A nanobody against an archaeal DNA-binding protein

The starting design was a nanobody lying across a mostly helical face of a DNA-binding protein from Archaea. All structures and outcomes described here were predicted by computation, and none was measured.

Target sequence: MERVRLLKTRALNAYERVLDALEAGDYDWAIFLLEQAFQLLIKYILALKLGYFPRVHSISRLLEEAEEVSNEFPDFLARYRNQIAVLEDAYIASRYYPRRYREEDVRDKLEIFKELLELVERHEE

Starting nanobody: QVQLVETGGGLVQPGGSLRLSCTASGFISSYDQVTWYRQAPGKQRELVAVIRIKDGGTNYTDSVRGRFTISRDNTKNMVYLQMNSLKPEDTAVYYCNVDFDPSWGQGTQVTVSS

Computed backbone of the complex, before any changes:
């Protein structure tokens, strides 16, 4: 249980690093970190409720797997598919295309992360 | 609790190079990512570089891009930060971290002095 809880702590730590990067004007870095925060948070609820998570680097795949926890997770994916696609692309693109993103891109995805956090917290019981 | 050990810091002139090393308890291959942070006196700890262990993907903050290279050697169970073209503003205690874990090592001091 403590090992599973650590996934949430790590997700929130990554989120704090996104805020730091945003304040510094490092928006490509912020998007890269935010993608990782999403992955950790979904892995947390999968580990908590199912006892495992798939070994993939796709937010979409993780959210689809989380259907076993609740249909709200694939519904979340459907609602934010375009924004999630941007995050997933940034995982690859930020290695090759610096200065691609703007402040508004980061802030948009931060709000979506907060919605995911609320969704995850509703399912922690 | 993760135990982290950083080595390789030192005193160097501007334009010089250093290579930092990081070990973590257990196998590096068991983590998703390794990050380097730095903390200058009176400042917050800031991210510098990240490497994803499974696929080797890397990223850097703008202030170090092109000068620093993060790499791994799974055979030696090590992660490195090669720092080239060092500047006085790179002076800091450097820390590694795994998977955004809340645990920290003692860090290694890098001093770039003209």
């Amino acid at each position: 249980m403590e090992r599973v809880r650590l996934l949430k702590t790590r997700a929130l730590n990554a989120y704090e690093r996104v805020l730091d990067a945003l304040e510094a004007g490092d928006y490509d870095w912020a998007i890269f970190l935010l993608e990782q925060a999403f992955q950790l948070l979904i892995k947390y609820i999968l580990a908590l409720k199912l006892g495992y998570f798939p070994r993939v680097h796709s937010i979409s795949r993780l959210l689809e797997e989380a259907e076993e926890v609740s249909n709200e997770f694939p519904d979340f994916l459907a609602r934010y598919r375009n924004q999630i696609a941007v995050l997933e692309d940034a995982y690859i693109a930020s290695r090759y295309y610096p200065r691609r993103y703007r402040e508004e891109d980061v802030r948009d995805k931060l709000e979506i992360f907060k919605e995911l956090l609320e969704l995850v917290e509703r399912h922690e019981e | 609790q993760v135990q982290l050990v950083e080595t390789g810091g030192g005193l160097v002139q501007p334009g010089g190079s250093l290579r930092l090393s990081c070990t973590a308890s257990g196998f590096i291959s068991s983590y998703d990512q390794v990050t380097w942070y730095r903390q200058a006196p009176g400042k917050q700890r800031e991210l510098v570089a990240v490497i994803r262990i499974k696929d080797g993907g890397t990223n850097y903050t703008d202030s170090v891009r092109g000068r620093f290279t993060i790499s791994r050697d799974n055979t030696k169970n090590m992660v490195y930060l090669q720092m080239n073209s060092l500047k006085p503003e790179d002076t800091a205690v450097y820390y590694c971290n795994v998977d955004f874990d809340p645990s920290w090592g003692q860090g290694t001091q890098v001093t770039v002095s003209s």

Numbering runs sequentially along each chain, without an antibody scheme. In the binder's CDR3, Asp99 and Asp101 paired with target Arg10, and Phe100 lay between helices. Binder Leu47, Val50, Asn59 and Thr61 gathered around target Trp29, while CDR1 reached target Gln36 and Lys43. Each round altered the incumbent, the best design so far.

The first replacement was D99V, at an aspartate that held target Arg10 through a salt bridge and a backbone hydrogen bond. The predicted grip was greatly loosened. The variant could not be placed reliably, and a branched, greasy side chain may fit this polar spot poorly.

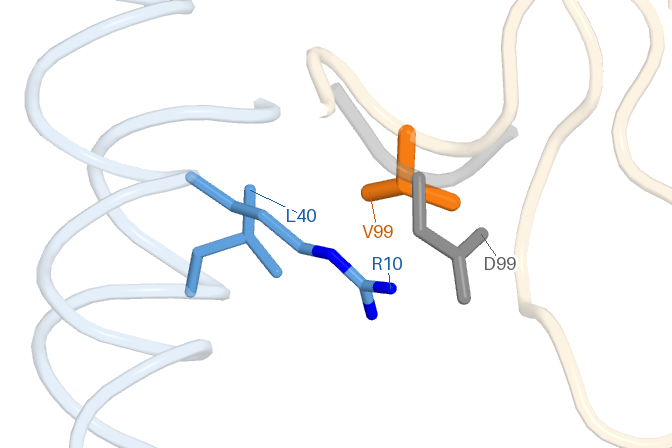
D99V beside target Arg10 and Leu40, with the old side chain gray, the new one orange and target residues blue. Dashes in these pictures mark polar contacts in a single prediction; the discussion ignores those that don't recur across predictions.

Next came F100D, at a ring touching target Arg10, Ala14, Arg17, Leu33, Gln36 and Leu40. It worsened predicted binding. No dependable pose emerged, and a short carboxylate presumably could not cover the surface that the ring had.

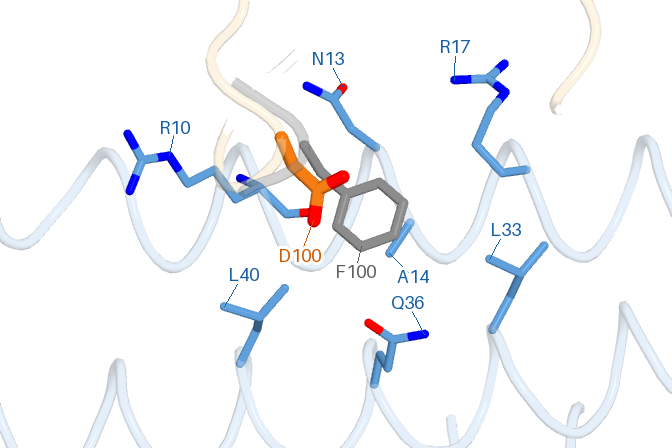
F100D laid onto the earlier design's pose, among target Arg10, Ala14, Leu33 and Gln36.

R52W, K54Y and P102W came together. Binder Arg52 had rested against target Phe32 and Tyr91, Lys54 near target Arg55, and Pro102 against target Leu6 and Thr9. The variant was predicted to be strongly affinity-lowering. Its placement was uncertain, and although the large rings may have crowded the interface, none could be blamed individually.

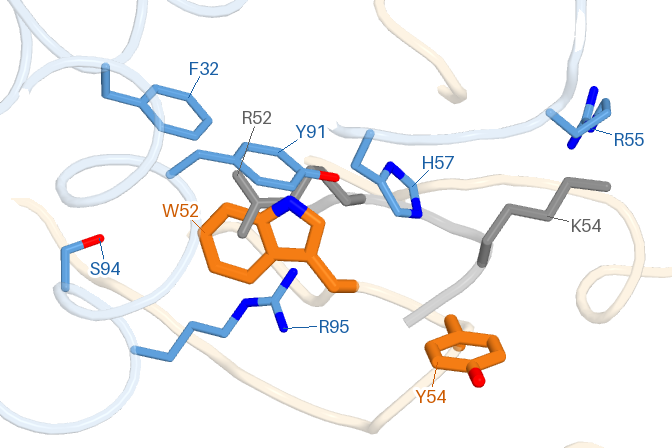
R52W and K54Y with target Phe32, Arg55 and Tyr91.

D99G removed the side chain that paired with target Arg10. It appeared largely inconsequential for computed binding, and the starting design stayed. Glycine kept the backbone hydrogen bond, suggesting that this salt bridge was dispensable and that valine's trouble had been its shape.

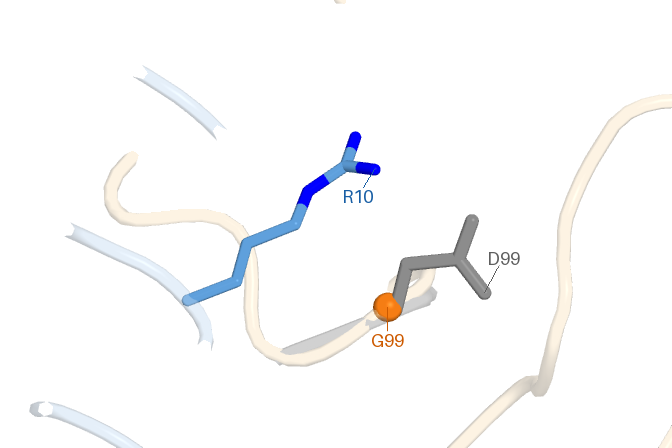
D99G beside target Arg10.

D32G, T58A and D101S replaced, respectively, a salt bridge partner of target Lys43, a residue grazing target Arg95 and a partner of target Arg10. When they were introduced, the modelled complex was much weaker. No convincing pose remained, perhaps because of the lost charge pairs, though the replacements were not tested separately.

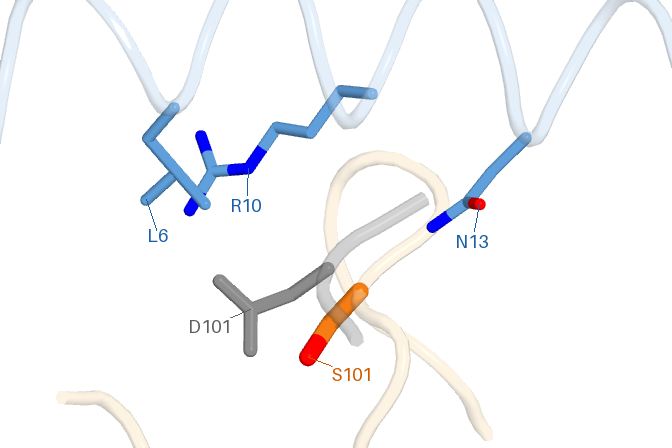
D101S with target Leu6, Arg10 and Asn13.

CDR1 was then altered by Q33F, where glutamine had hydrogen-bonded to target Gln36. The predicted grip was tightened, and this became the incumbent. The ring lay against target Gln36 and Leu40, and that nonpolar contact probably outweighed both the lost bond and binder Arg52 leaving target Phe32.

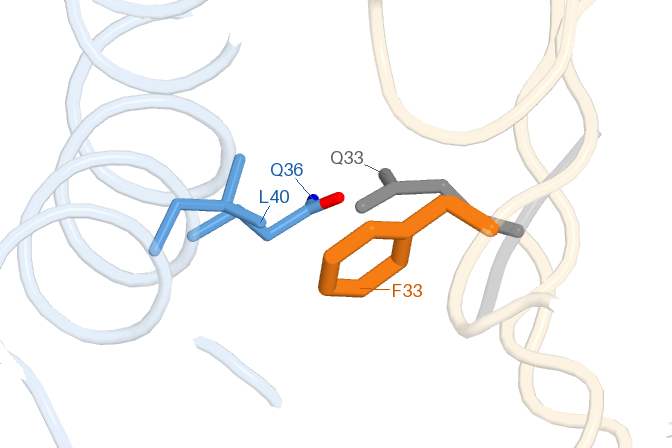
Q33F with target Gln36 and Leu40.

In CDR2, R52F replaced an arginine that now leaned on target Tyr91 and hydrogen-bonded to it. This worsened computed binding. The ring met target Phe32 instead, and binder Asp55 paired with target Arg95, but contacts with target Lys43, His57 and Tyr91 were lost. In this setting the trade seemed a poor one.

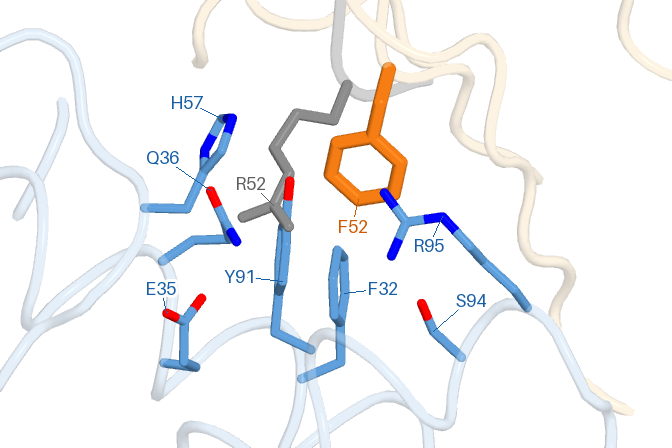
R52F with target Phe32, His57, Tyr91 and Arg95.

N59D changed a CDR2 asparagine that touched target Trp29, Phe32 and Arg95 and hydrogen-bonded to target Ser94. It was predicted to be affinity-enhancing and was carried forward with Q33F. Aspartate kept the aromatic contacts without the hydrogen bond, while binder Arg52 regained target Phe32 and binder Asp32 bonded to target His57. Negative charge may suit the neighbourhood of target Arg95, although no direct pairing appeared.

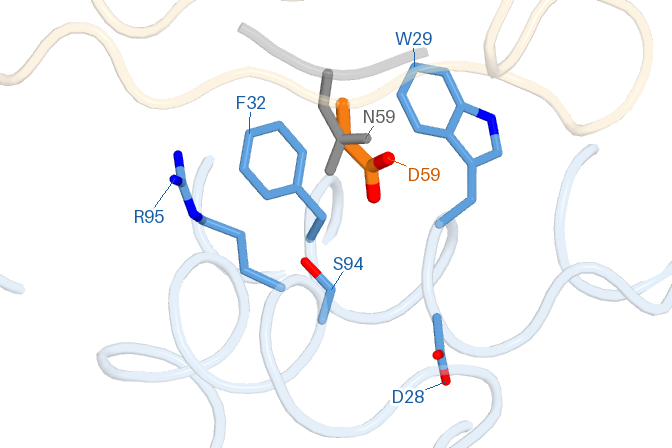
N59D with target Trp29, Phe32, Ser94 and Arg95.

F100V exchanged the CDR3 ring lying among target Arg10, Ala14, Arg17, Gln36 and Leu40. It appeared highly detrimental to predicted binding. The pose became unreliable, suggesting that hydrophobic character without the ring's reach was insufficient.

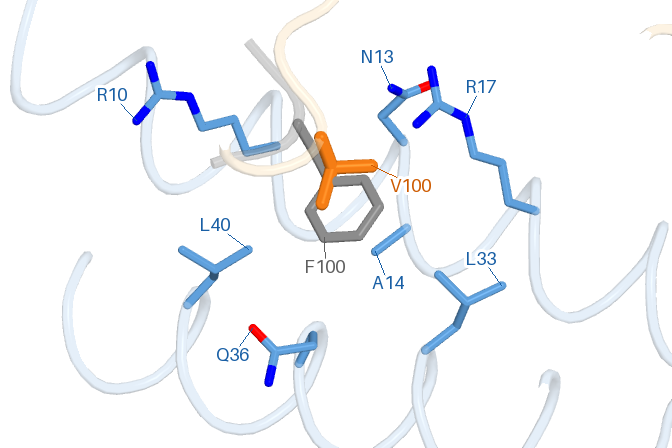
F100V with target Ala14, Arg17, Gln36 and Leu40.

D32E lengthened the CDR1 acid that engaged target Lys43 and His57. With it, the modelled complex was much weaker. The salt bridge survived, but the histidine bond went, as did contacts elsewhere with target Arg17, Trp29 and Phe32. The extra methylene may have nudged the binder out of register.

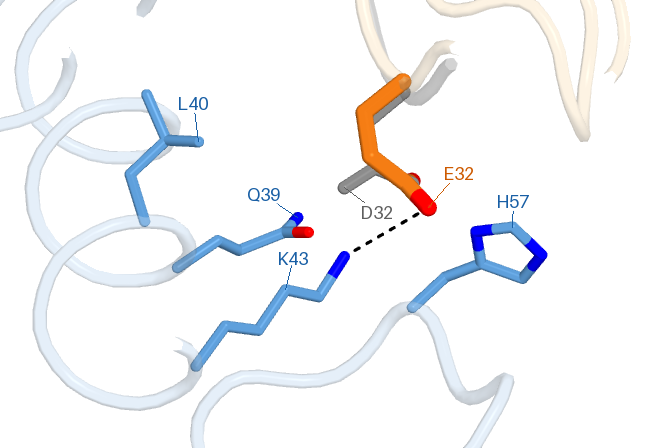
D32E with target Lys43 and His57.

The binder was next altered by F33R, at a ring now touching target Gln36, Gln39 and Leu40. Its predicted grip was greatly loosened. Arginine touched and hydrogen-bonded to Gln36 but left the others, so a polar bond apparently could not repay the lost packing.

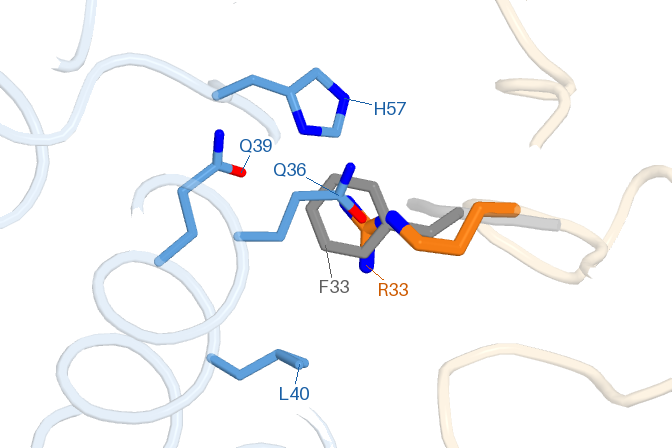
F33R with target Gln36, Gln39 and Leu40.

D59E extended the acid resting against target Trp29 and Phe32. It worsened predicted binding. Glutamate kept the same charge and partners, so the contacts did not explain the loss.

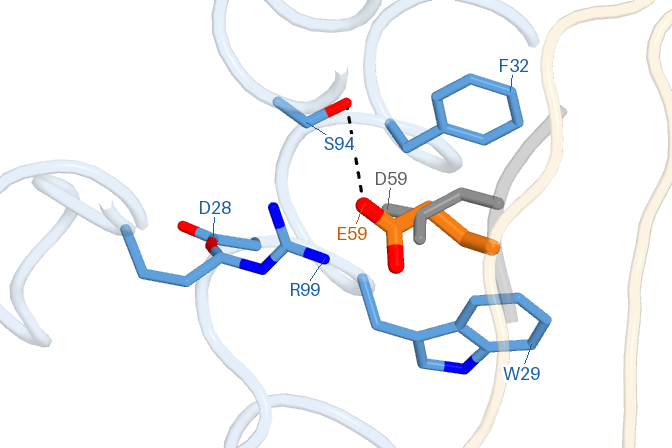
D59E with target Trp29 and Phe32.

F33Y added a hydroxyl to the ring beside target Gln36, Gln39 and Leu40. The variant was computed to be strongly affinity-lowering. Tyrosine hydrogen-bonded to Gln39 but left Leu40, and contacts elsewhere with target Trp29, Phe32 and His57 disappeared. Accommodating the hydroxyl may have disturbed the wider fit.

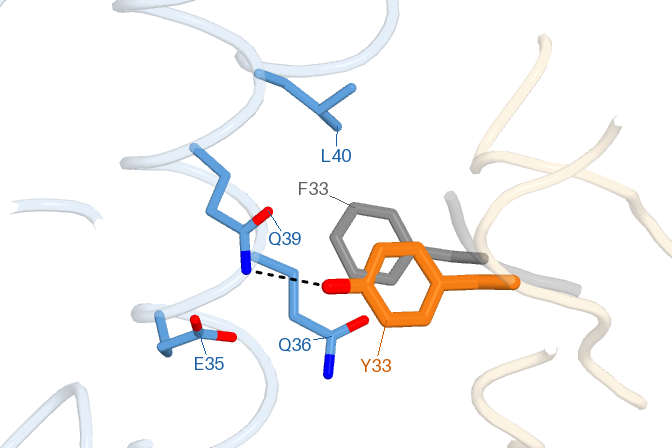
F33Y with target Gln36, Gln39 and Leu40.

F100I put isoleucine in place of the ring that spanned target Ala14, Gln36 and their neighbours. It appeared very detrimental to modelled binding. No trustworthy placement was found, and together with aspartate and valine this pointed to a need for a large, flat side chain.

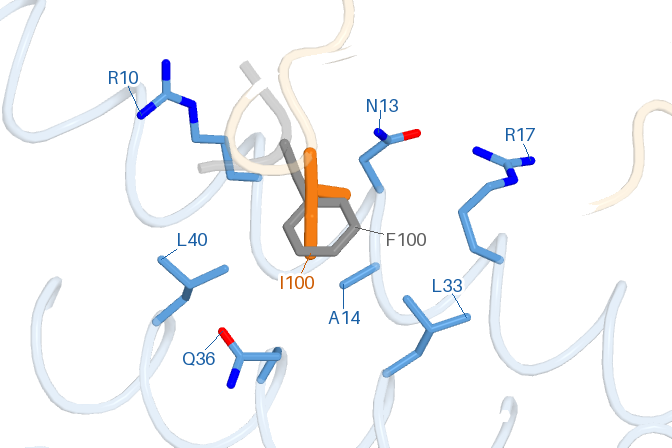
F100I with target Ala14, Arg17, Gln36 and Leu40.

D99H exchanged the aspartate paired with target Arg10. When it was introduced, the predicted complex was far weaker. The pose was unresolved, and since glycine had been tolerated earlier, added bulk seemed a likelier cause than lost charge.

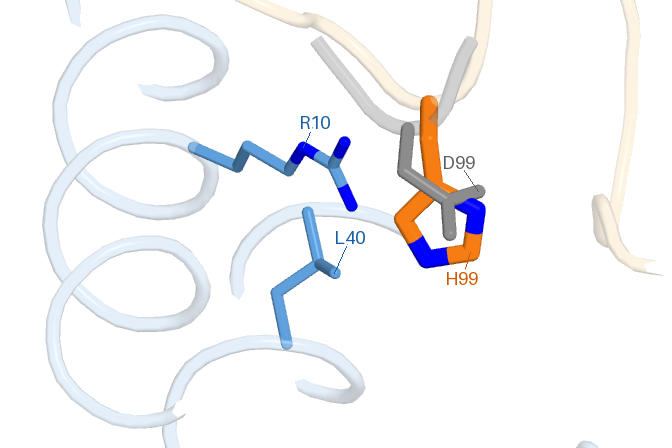
D99H with target Arg10 and Leu40.

D32T, F33L and R52F were made together. Binder Asp32 had engaged target Lys43 and His57, and binder Phe33 had covered target Gln36, Gln39 and Leu40. Binder Arg52 had touched target Phe32 and Tyr91 while pairing with target Glu35. The predicted grip was tightened, giving a new incumbent.

The pose shifted. Binder Thr32 made no steady contact, binder Leu33 touched target Gln36, and binder Phe52 met both target Phe32 and Tyr91. R52F alone had hurt earlier, so the changed CDR1, or the intervening N59D, may have let the ring settle into this aromatic patch.

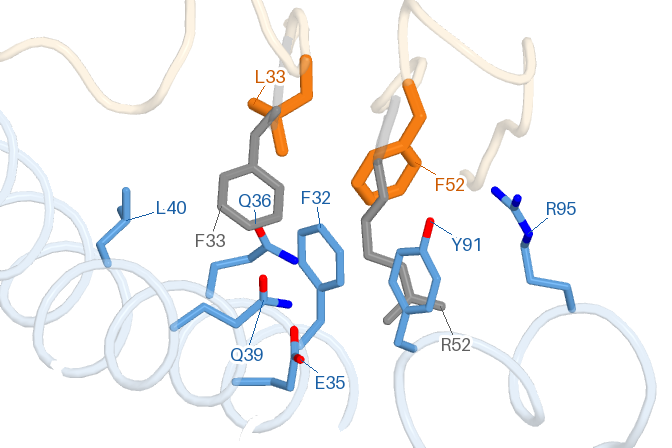
R52F and F33L with target Phe32, Gln36 and Tyr91.

Next came F52W, T58Y and D99E, at the ring against target Phe32 and Tyr91, the threonine brushing target Arg95 and the acid paired with target Arg10. Together they greatly worsened predicted binding. Tryptophan kept the aromatic partners and added Arg95, tyrosine found no lasting partner, and glutamate retained the salt bridge. Binder Leu47 lost its backbone hydrogen bond to target Trp29, but the contacts identified no single culprit.

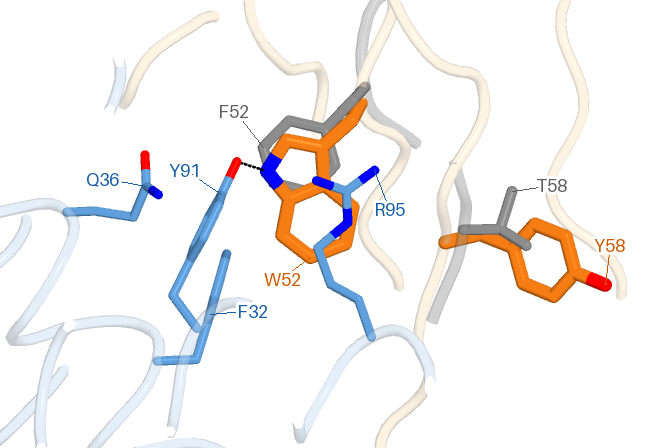
F52W and T58Y with target Phe32, Tyr91 and Arg95.

F52R restored arginine where the ring had touched target Phe32 and Tyr91. It was predicted to be strongly affinity-lowering. Arginine kept only Tyr91, which suggested that phenylalanine's reach across both rings mattered in this background.

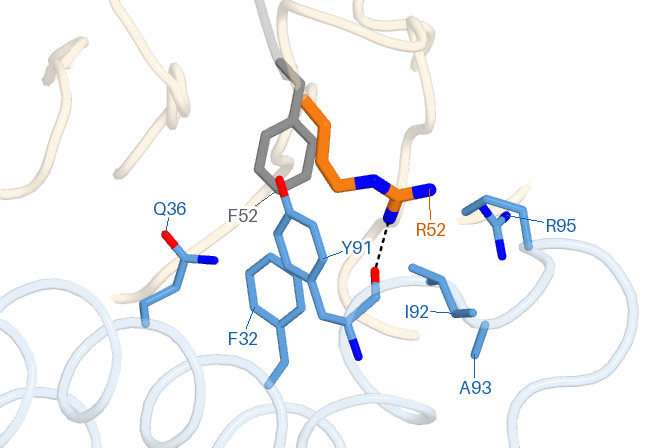
F52R with target Phe32, Tyr91 and Arg95.

The best design overall therefore carried D32T, Q33L, R52F and N59D relative to the start. It was predicted to bind far better than the starting nanobody, with a confidently modelled interface.

Final nanobody: QVQLVETGGGLVQPGGSLRLSCTASGFISSYTLVTWYRQAPGKQRELVAVIFIKDGGTDYTDSVRGRFTISRDNTKNMVYLQMNSLKPEDTAVYYCNVDFDPSWGQGTQVTVSS

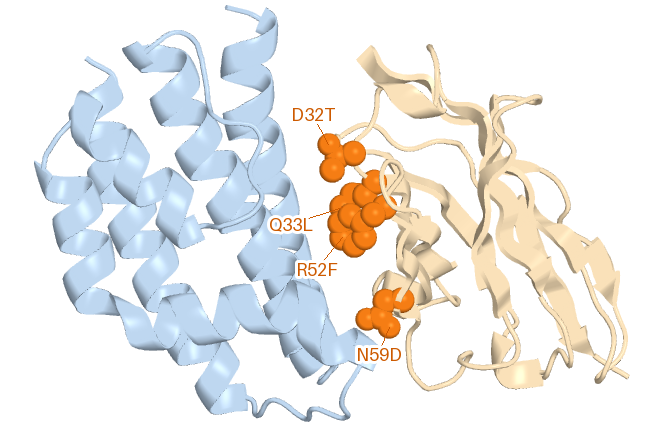
The whole final complex, with the target pale blue, the binder pale orange and side chains that differ from the start as orange spheres.

For this target, the predictions favored phenylalanine at binder position 100, against target Ala14, Leu33 and Gln36, with flanking aspartates facing target Arg10. Position 99 tolerated glycine but not valine or histidine, while Asp101 was never tested alone. Beside target Trp29, which binder Leu47, Val50 and Thr61 also covered, position 59 did better as aspartate than as asparagine or glutamate.

They also favored a nonpolar side chain at binder position 33, against target Gln36, and phenylalanine at 52, against target Phe32 and Tyr91, though that ring helped only in the design carrying Thr32, Leu33 and Asp59. The changes to avoid were removing the ring at 100, putting arginine or tyrosine at 33, lengthening the acids at 32 or 59, and adding several bulky residues at once.